Student: The target is a DUF4359 domain-containing protein from Cyanophyceae: MSWQGSVLSAGLATLIGGTGVWLTEALIAPQASQAYTSRLDLFLARESGETYDTLLRRAEMAARAGAQRSFDQDLLITNVSVTVVVEGDGVTVPILALRVDRDEWRARPETTYWATYYRTAEMLLNLPASSLGL

The starting design is a 64-residue minibinder: DKKIKEKFEVSKEVFELLIKLVKENGYDIDFYEEYKYDDDDGSTIYGLIVVENDTIFIFAYKED

This is the structural model for those sequences.
């Protein structure tokens, strides 16, 4: 069973042997070099009459800002996973996901280079609203 | 395998269009499969499962 969706956690290491009192804080050896992933879901409402291309550019800008803020706010995170979810016309669907480590992002802080785009979302969002049967 | 599931109830017209689009663009999709089964109330459920990256999209319509 794999460990999923890590939060910052302190691992406990107990030193056994010798005489004296065990101090749990002093024996804790957190994995400071361990990968920590910040997971962020961003929600965008599709504006009336907004084309898919305009919506996608807004999603890319939101993901860039979210990734940058995440890395800036917590020096211990090594990875960011941003999913941009679009809401509109009765549909809620992920449009893109941005997954980068800190070094990748530092070298090229551009959503378009790293993001995965959901083709299914493009198909769904380009349908006429009357076709959705809502 | 931990995938996000997104479920959509759609009209018959949207369902048929989605199938057409997926078949025309399936090279960008990891996996898709069509399903059909009868519900307890005598209706038939038509489903389309599309797997893309970390997400399973499930589209369905119900026909009496």
């Amino acid at each position: 069973m794999s460990w999923q969706g890590s939060v910052l956690s302190a691992g406990l290491a107990t030193l056994i042997g010798g005489t004296g009192v065990w101090l749990t804080e002093a024996l804790i050896a957190p994995q400071a070099s361990q990968a920590y992933t910040s997971r962020l879901d961003l929600f965008l409402a599709r504006e009336s009459g907004e084309t898919y291309d305009t919506l996608l550019r807004r999603a890319e800008m939101a993901a860039r800002a979210g990734a940058q803020r995440s890395f800036d706010q917590d020096l211990l995170i090594t990875n960011v996973s941003v999913t941009v979810v679009v809401e509109g016309d009765g549909v809620t669907v992920p449009i893109l996901a941005l997954r980068v480590d800190r070094d990748e992002w530092r070298a090229r802080p551009e959503t378009t280079y790293w993001a995965t785009y959901y083709r299914t979302a493009e198909m769904l969002l380009n349908l006429p609203a009357s076709s959705l049967g809502l | 395998d931990k995938k996000i599931k997104e479920k959509f109830e759609v009209s018959k017209e949207v369902f048929e269009l989605l199938i057409k689009l997926v078949k025309e663009n399936g090279y960008d999709i990891d996996f898709y499969e069509e399903y059909k089964y009868d519900d307890d109330d005598g209706s038939t459920i038509y489903g389309l499962i599309v797997v893309e990256n970390d997400t399973i999209f499930i589209f369905a319509y119900k026909e009496d």

Tutor: Every structure and effect on binding here is computed, not measured.

Student: What comes of editing the binder with Leu17→Tyr + Glu52→Lys + Asp54→Ala + Phe57→Met?

Tutor: It is a poorer predicted binder. Neither it nor the starting design can be placed reliably on the target, so contacts cannot explain why. The start remains the template, the best design so far, on which the next edits are made.

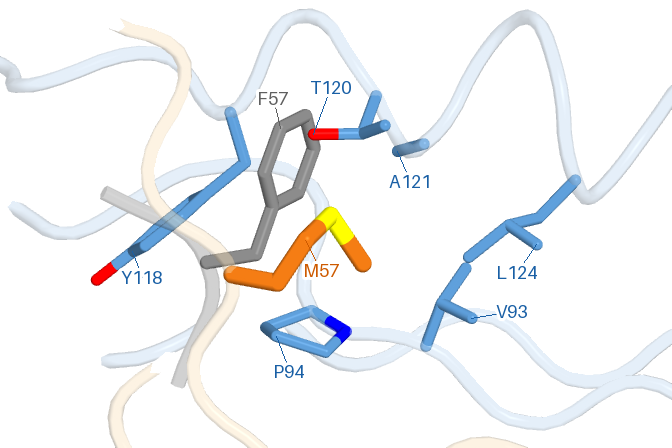
Phe57→Met near target Pro94, Tyr118 and Thr120, with the old binder laid onto the new pose, the old side chain gray, the new one orange and target residues blue. Each close-up shows one of several predicted models, with close polar atoms joined by dashes; some don't hold up in repeat predictions, and the text doesn't count them.

Student: And Phe8→Tyr + Glu9→Lys + Ile49→Arg + Glu52→Asp?

Tutor: The modelled interface improves greatly, making this the template. A definite pose emerges. In the binder's first strand, Tyr8 hydrogen-bonds to the backbone of target Thr92 and rests against Val93 and Leu124. In its third strand, Asp52 lies against target Tyr118 and hydrogen-bonds to Thr120 and the backbone of Arg119 and Thr120. A short carboxylate suits the exposed backbone amides where a helix begins. Binder Lys9 and Arg49 make no lasting contact, though no edit can be credited alone.

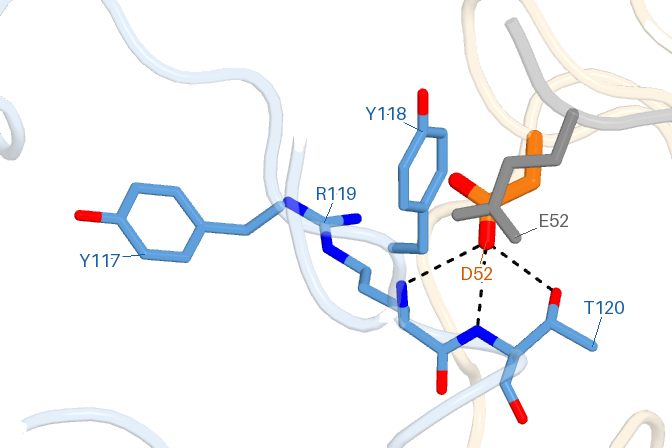
Glu52→Asp beside target Tyr118, Arg119 and Thr120.

Student: What does Glu6→Tyr do?

Tutor: It brings a predicted gain and is kept. Both side chains reach from the first strand to target Pro94, but an aromatic ring probably suits the nonpolar proline better than a carboxylate does. The gain comes despite binder Tyr8 losing touch with target Val93.

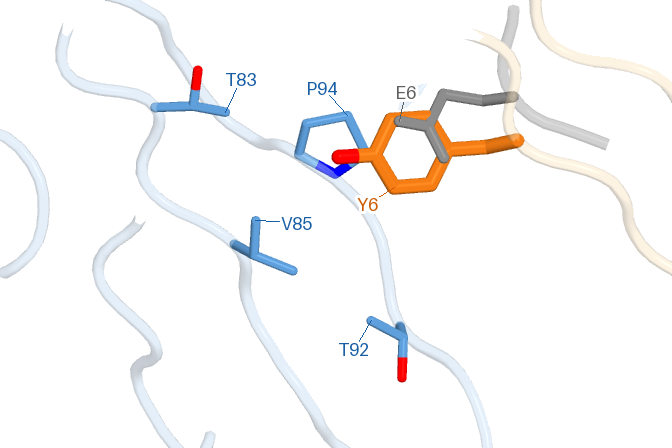
Glu6→Tyr near target Val85, Thr92 and Pro94.

Student: How about Glu13→Asp?

Tutor: Predicted binding is essentially unchanged, and the template keeps Glu13. Neither acid at this position in the first helix consistently reaches the target, which may be why length matters little.

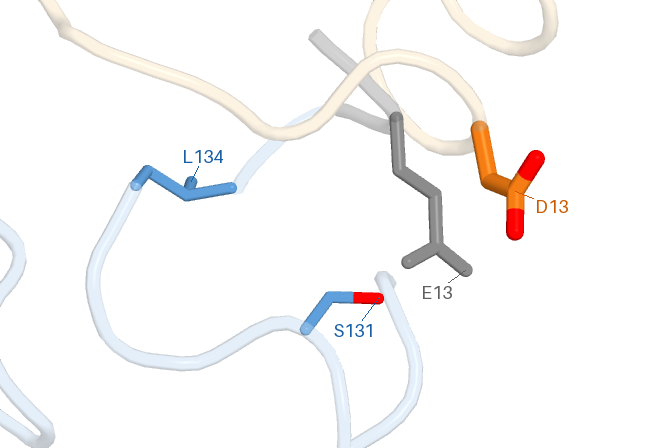
Glu13→Asp with target Ser131 and Leu134.

Student: The next step is Tyr6→Phe + Tyr8→Phe + Tyr27→Asp + Val50→Met.

Tutor: The modelled interface deteriorates sharply, so the template stands. Binder Phe6 still meets target Pro94, and Met50 presses on target Thr120, which valine only grazes. But Phe8, while touching target Val93 and Leu124, lacks the bond to Thr92. In a binder loop, Asp27 gives up tyrosine's contacts with target Arg119 and Met123. The binder also shifts, and its Val22 leaves that methionine. Losing the tyrosines at 8 and 27 is a plausible cause, though neither is isolated.

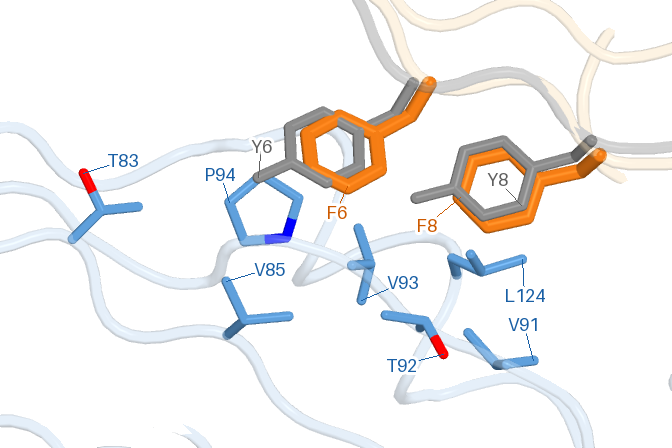
Tyr8→Phe and Tyr6→Phe around target Thr92, Val93, Pro94 and Leu124.

Student: What happens with Tyr6→Phe + Ser11→Met + Asp52→Val + Asp54→Val?

Tutor: A large predicted loss, and the edits are dropped. No reliable pose remains. In the template, Ser11 has no regular partner, but Asp52 bonds to the start of the target helix, while the loop residue Asp54 forms a salt bridge with target Arg99 and a hydrogen bond to Tyr118. Valine side chains can do none of this, which probably contributes.

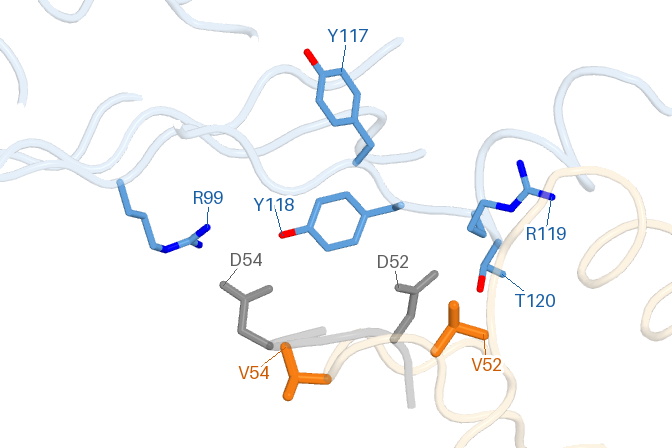
Asp52→Val and Asp54→Val, laid onto the earlier design's pose, near target Arg99, Tyr118, Arg119 and Thr120.

Student: And Ile4→Ala + Leu17→His + Asn53→Tyr + Phe57→Ala?

Tutor: The modelled interface holds about level, and the template stays. Binder position 4 remains without a partner, and His17 touches target Leu127 as leucine does. In the fourth strand, Ala57 keeps target Thr120 but loses Pro94 and Tyr118. Meanwhile, Tyr53 in the adjoining loop adds target Tyr118 to its Thr116 contact, and binder Val50 and Asp52 settle against target Thr120 and Arg119, respectively. Gains and losses may cancel.

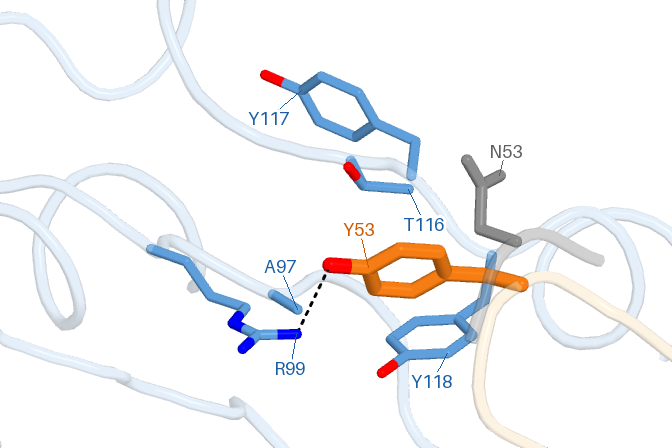
Asn53→Tyr beside target Arg99, Thr116 and Tyr118.

Student: What about Tyr8→Ala alone?

Tutor: That makes a poorer predicted binder, so Tyr8 stays. Alanine loses both the bond to target Thr92 and the contact with Leu124. The binder moves, bringing its Tyr6 against target Thr92 and Val93 and its Leu18 against target Leu124. This apparently cannot replace a residue offering both nonpolar surface and a hydrogen bond.

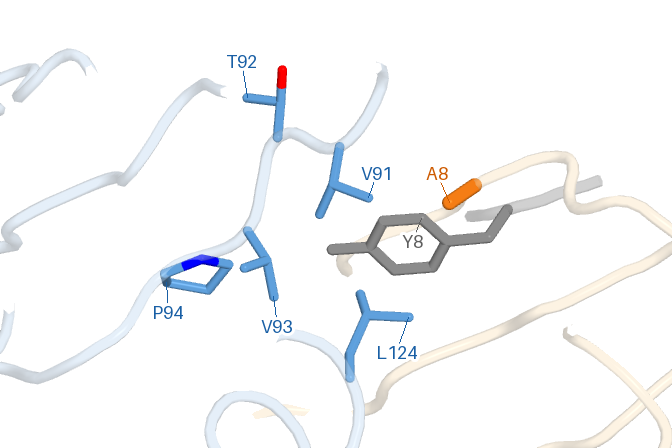
Tyr8→Ala near target Thr92, Val93 and Leu124.

Student: How does Asp28→Pro fare?

Tutor: It is a better predicted binder and becomes the template. Aspartate in this loop only brushes target Arg119, and proline makes no persistent contact. Its neighbours gain, however: binder Asn25 forms a backbone hydrogen bond to target Arg119, and binder Tyr27 bonds to the backbone and side chain of target Thr120. Proline restricts the backbone, so it may hold the loop in a helpful shape.

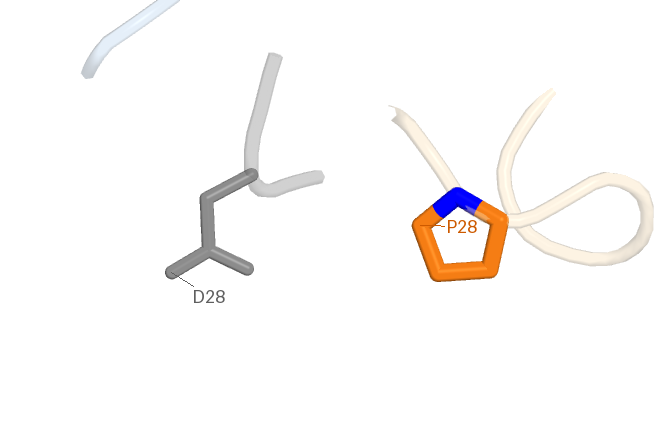
Asp28→Pro, with the old binder laid onto the new pose and no target residue near enough to draw.

Student: Next comes Tyr6→Leu + Tyr8→Phe + Phe57→Tyr + Phe59→Ile.

Tutor: The predicted loss is large, and nothing is kept. The binder no longer docks convincingly. In the template, Tyr6 covers target Pro94, Tyr8 bonds to target Thr92, Phe57 sits among target Val93, Pro94, Tyr118 and Thr120, and Phe59 meets target Leu124. Removing rings and redistributing hydroxyls may spoil this aromatic surface, but the blame cannot be divided.

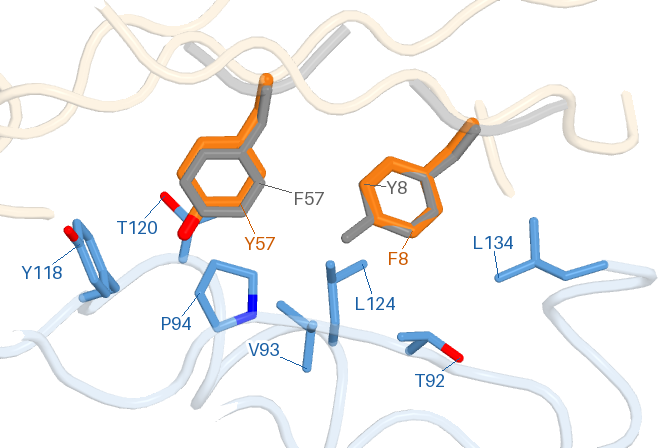
Phe57→Tyr and Tyr8→Phe, laid onto the earlier design's pose, near target Thr92, Pro94, Tyr118 and Leu124.

Student: What follows from the reversal Tyr6→Glu?

Tutor: The modelled interface deteriorates, so the template retains Tyr6. Glutamate still touches target Pro94, and binder Tyr8 even regains target Val93. The contacts alone don't explain the loss, but both directions of this swap suggest that a ring suits the proline better than a charge.

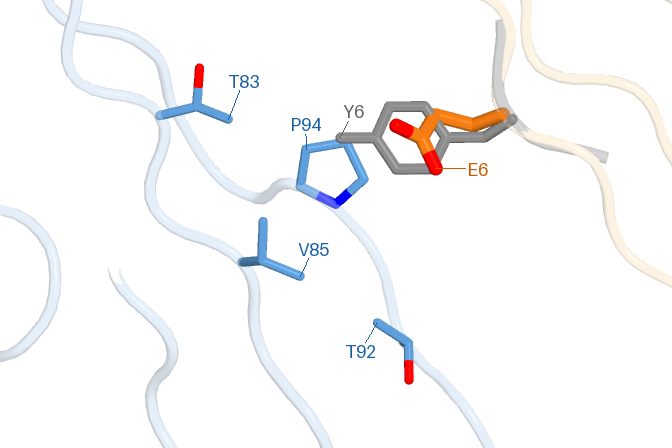
Tyr6→Glu near target Val85, Thr92 and Pro94.

Student: And Tyr27→Leu?

Tutor: A predicted loss, leaving Tyr27 in place. Leucine reaches target Met123 but gives up the contact with Arg119 and the hydrogen bonds to Thr120. Binder Asn25 also loses its bond to target Arg119, and binder Val14 parts from target Leu132. Nonpolar bulk alone seems insufficient in this loop.

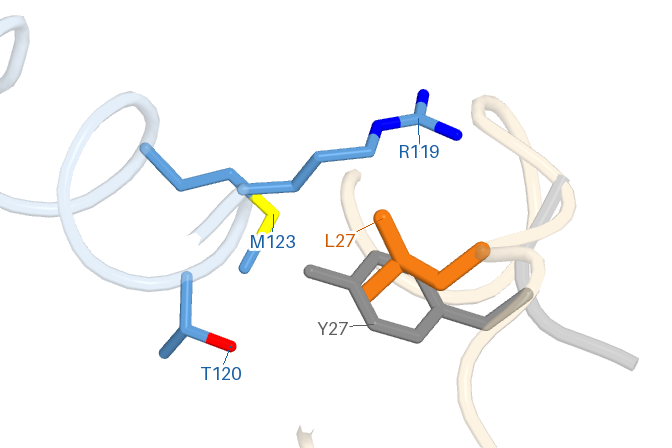
Tyr27→Leu beside target Arg119, Thr120 and Met123.

Student: What does the step Val14→Ala + Glu34→Pro + Tyr37→Glu + Ala60→Ser give?

Tutor: The modelled interface improves, and all four edits enter the template. In the first helix, Val14 lies against target Ser131 and Leu132, whereas Ala14 just skims Leu127 and Ser131. The other edited positions, in the second and fourth strands, have no stable target contact before or after. Binder Tyr8 gains target Val91 and Val93, and binder Lys9 bonds backbone to backbone with target Gly133, though binder Phe57 loses Val93. A smaller residue at 14 might let the first strand approach, but the other edits could matter too.

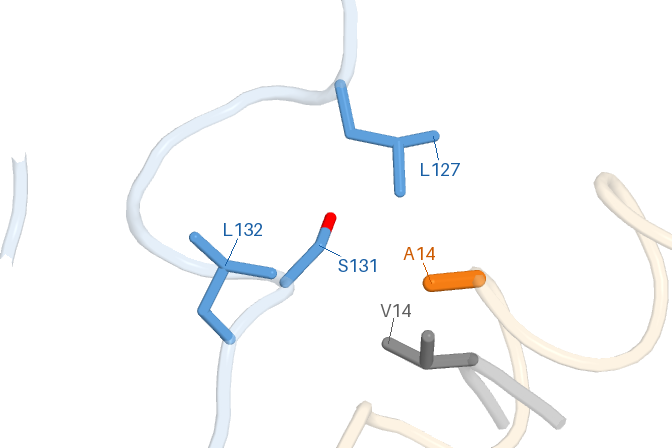
Val14→Ala with target Leu127, Ser131 and Leu132.

Student: How about Tyr8→Lys + Ala14→Leu + Gly26→Pro + Phe57→Leu?

Tutor: It is a far poorer predicted binder and is set aside. Its placement becomes uncertain, so only the old contacts offer clues. Lys8 puts a charge where tyrosine meets target Val91, Val93 and Leu124, and Leu57 removes the ring lying against target Pro94, Tyr118 and Thr120. Binder positions 14 and 26 make only glancing contact in the template, but added bulk or stiffness there could also hurt.

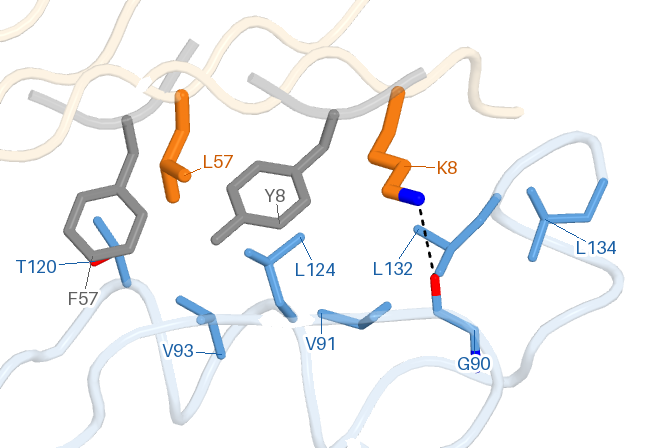
Tyr8→Lys and Phe57→Leu near target Val91, Val93, Thr120 and Leu124.

Student: What happens with Lys9→Arg?

Tutor: The modelled interface deteriorates greatly, and Lys9 stays. The charge and the backbone bond to target Gly133 are preserved, and binder Leu17 gains target Leu127. Farther away, binder Tyr27 loses its bonds to target Thr120, and binder Asn25 leaves target Met123. Those losses may matter, but the contacts don't show why arginine causes them or why the effect is so large.

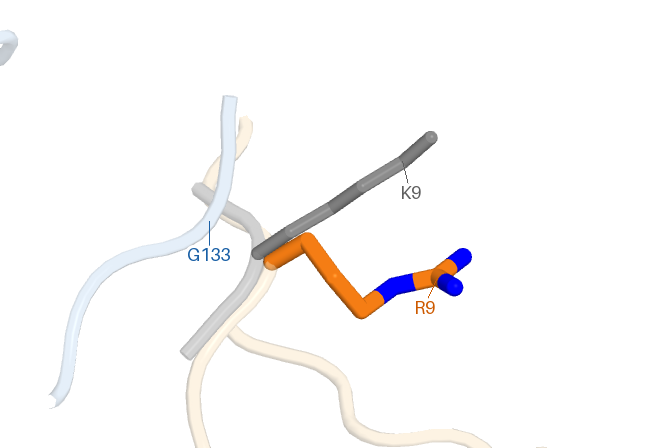
Lys9→Arg beside target Gly133.

Student: And Asp52→Glu?

Tutor: This is a predicted loss, so the template keeps Asp52. Glutamate retains the hydrogen bonds to target Arg119 and Thr120 and the contact with Tyr118, but leans on Arg119 instead of Thr120. Binder Tyr6, Asn53 and Phe57 gain contacts, while its Tyr8 loses target Val91 and Val93 and its Asn25 loses target Met123. The longer side chain may keep its bonds at the expense of the fit elsewhere.

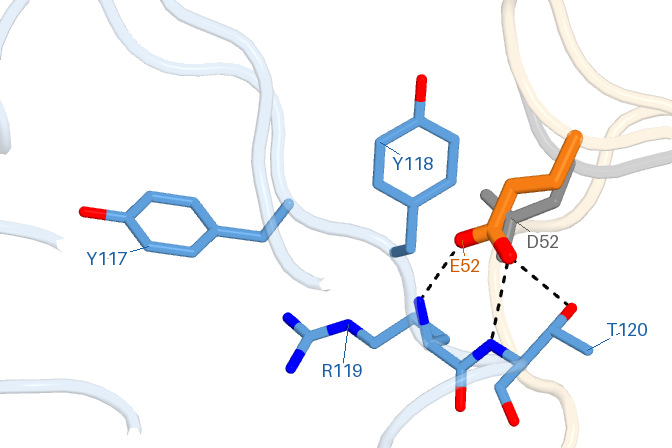
Asp52→Glu beside target Tyr118, Arg119 and Thr120.

Student: Which design comes out best overall?

Tutor: The current template, a far better predicted binder than the start, with a confidently modelled interface. It carries Glu6→Tyr + Phe8→Tyr + Glu9→Lys + Val14→Ala + Asp28→Pro + Glu34→Pro + Tyr37→Glu + Ile49→Arg + Glu52→Asp + Ala60→Ser.

Its sequence is: DKKIKYKYKVSKEAFELLIKLVKENGYPIDFYEPYKEDDDDGSTIYGLRVVDNDTIFIFSYKED

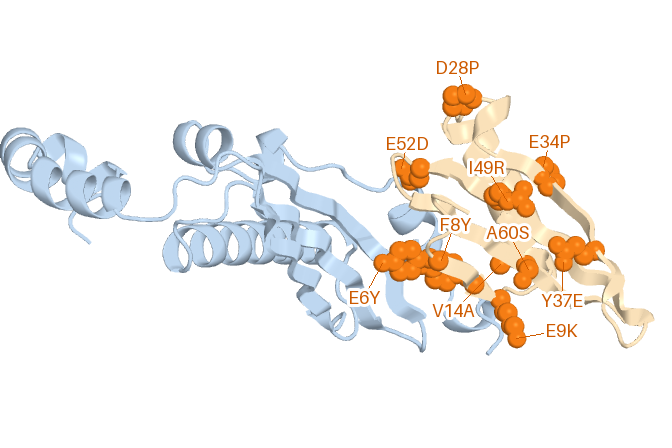
The final complex, with the target pale blue, the binder pale orange and side chains that differ from the start as orange spheres.

Student: So what does this target want from a binder?

Tutor: The predictions favor aromatic rings over its nonpolar patch: binder Tyr6 on target Pro94, and Tyr8 against target Val91, Val93 and Leu124 while bonding to the Thr92 backbone. Binder Phe57 and Phe59 extend that surface, though neither is tested alone, and binder Leu18, Leu21 and Val22 cover target Leu127 and Met123.

Around target Arg119 and Thr120, they favor precisely placed hydrogen bonds, from a short acid at binder position 52 and a tyrosine at 27 followed by proline. Binder Asp54 pairs with target Arg99, while the backbones of binder Lys9 and Ser11 hold target Gly133 and Ser131.

On the evidence of single edits, the binder residues to avoid are glutamate at 6 or 52, alanine at 8, arginine at 9 and leucine at 27. Combined edits also argue against stripping the acids from 52 and 54 or altering several interface rings at once.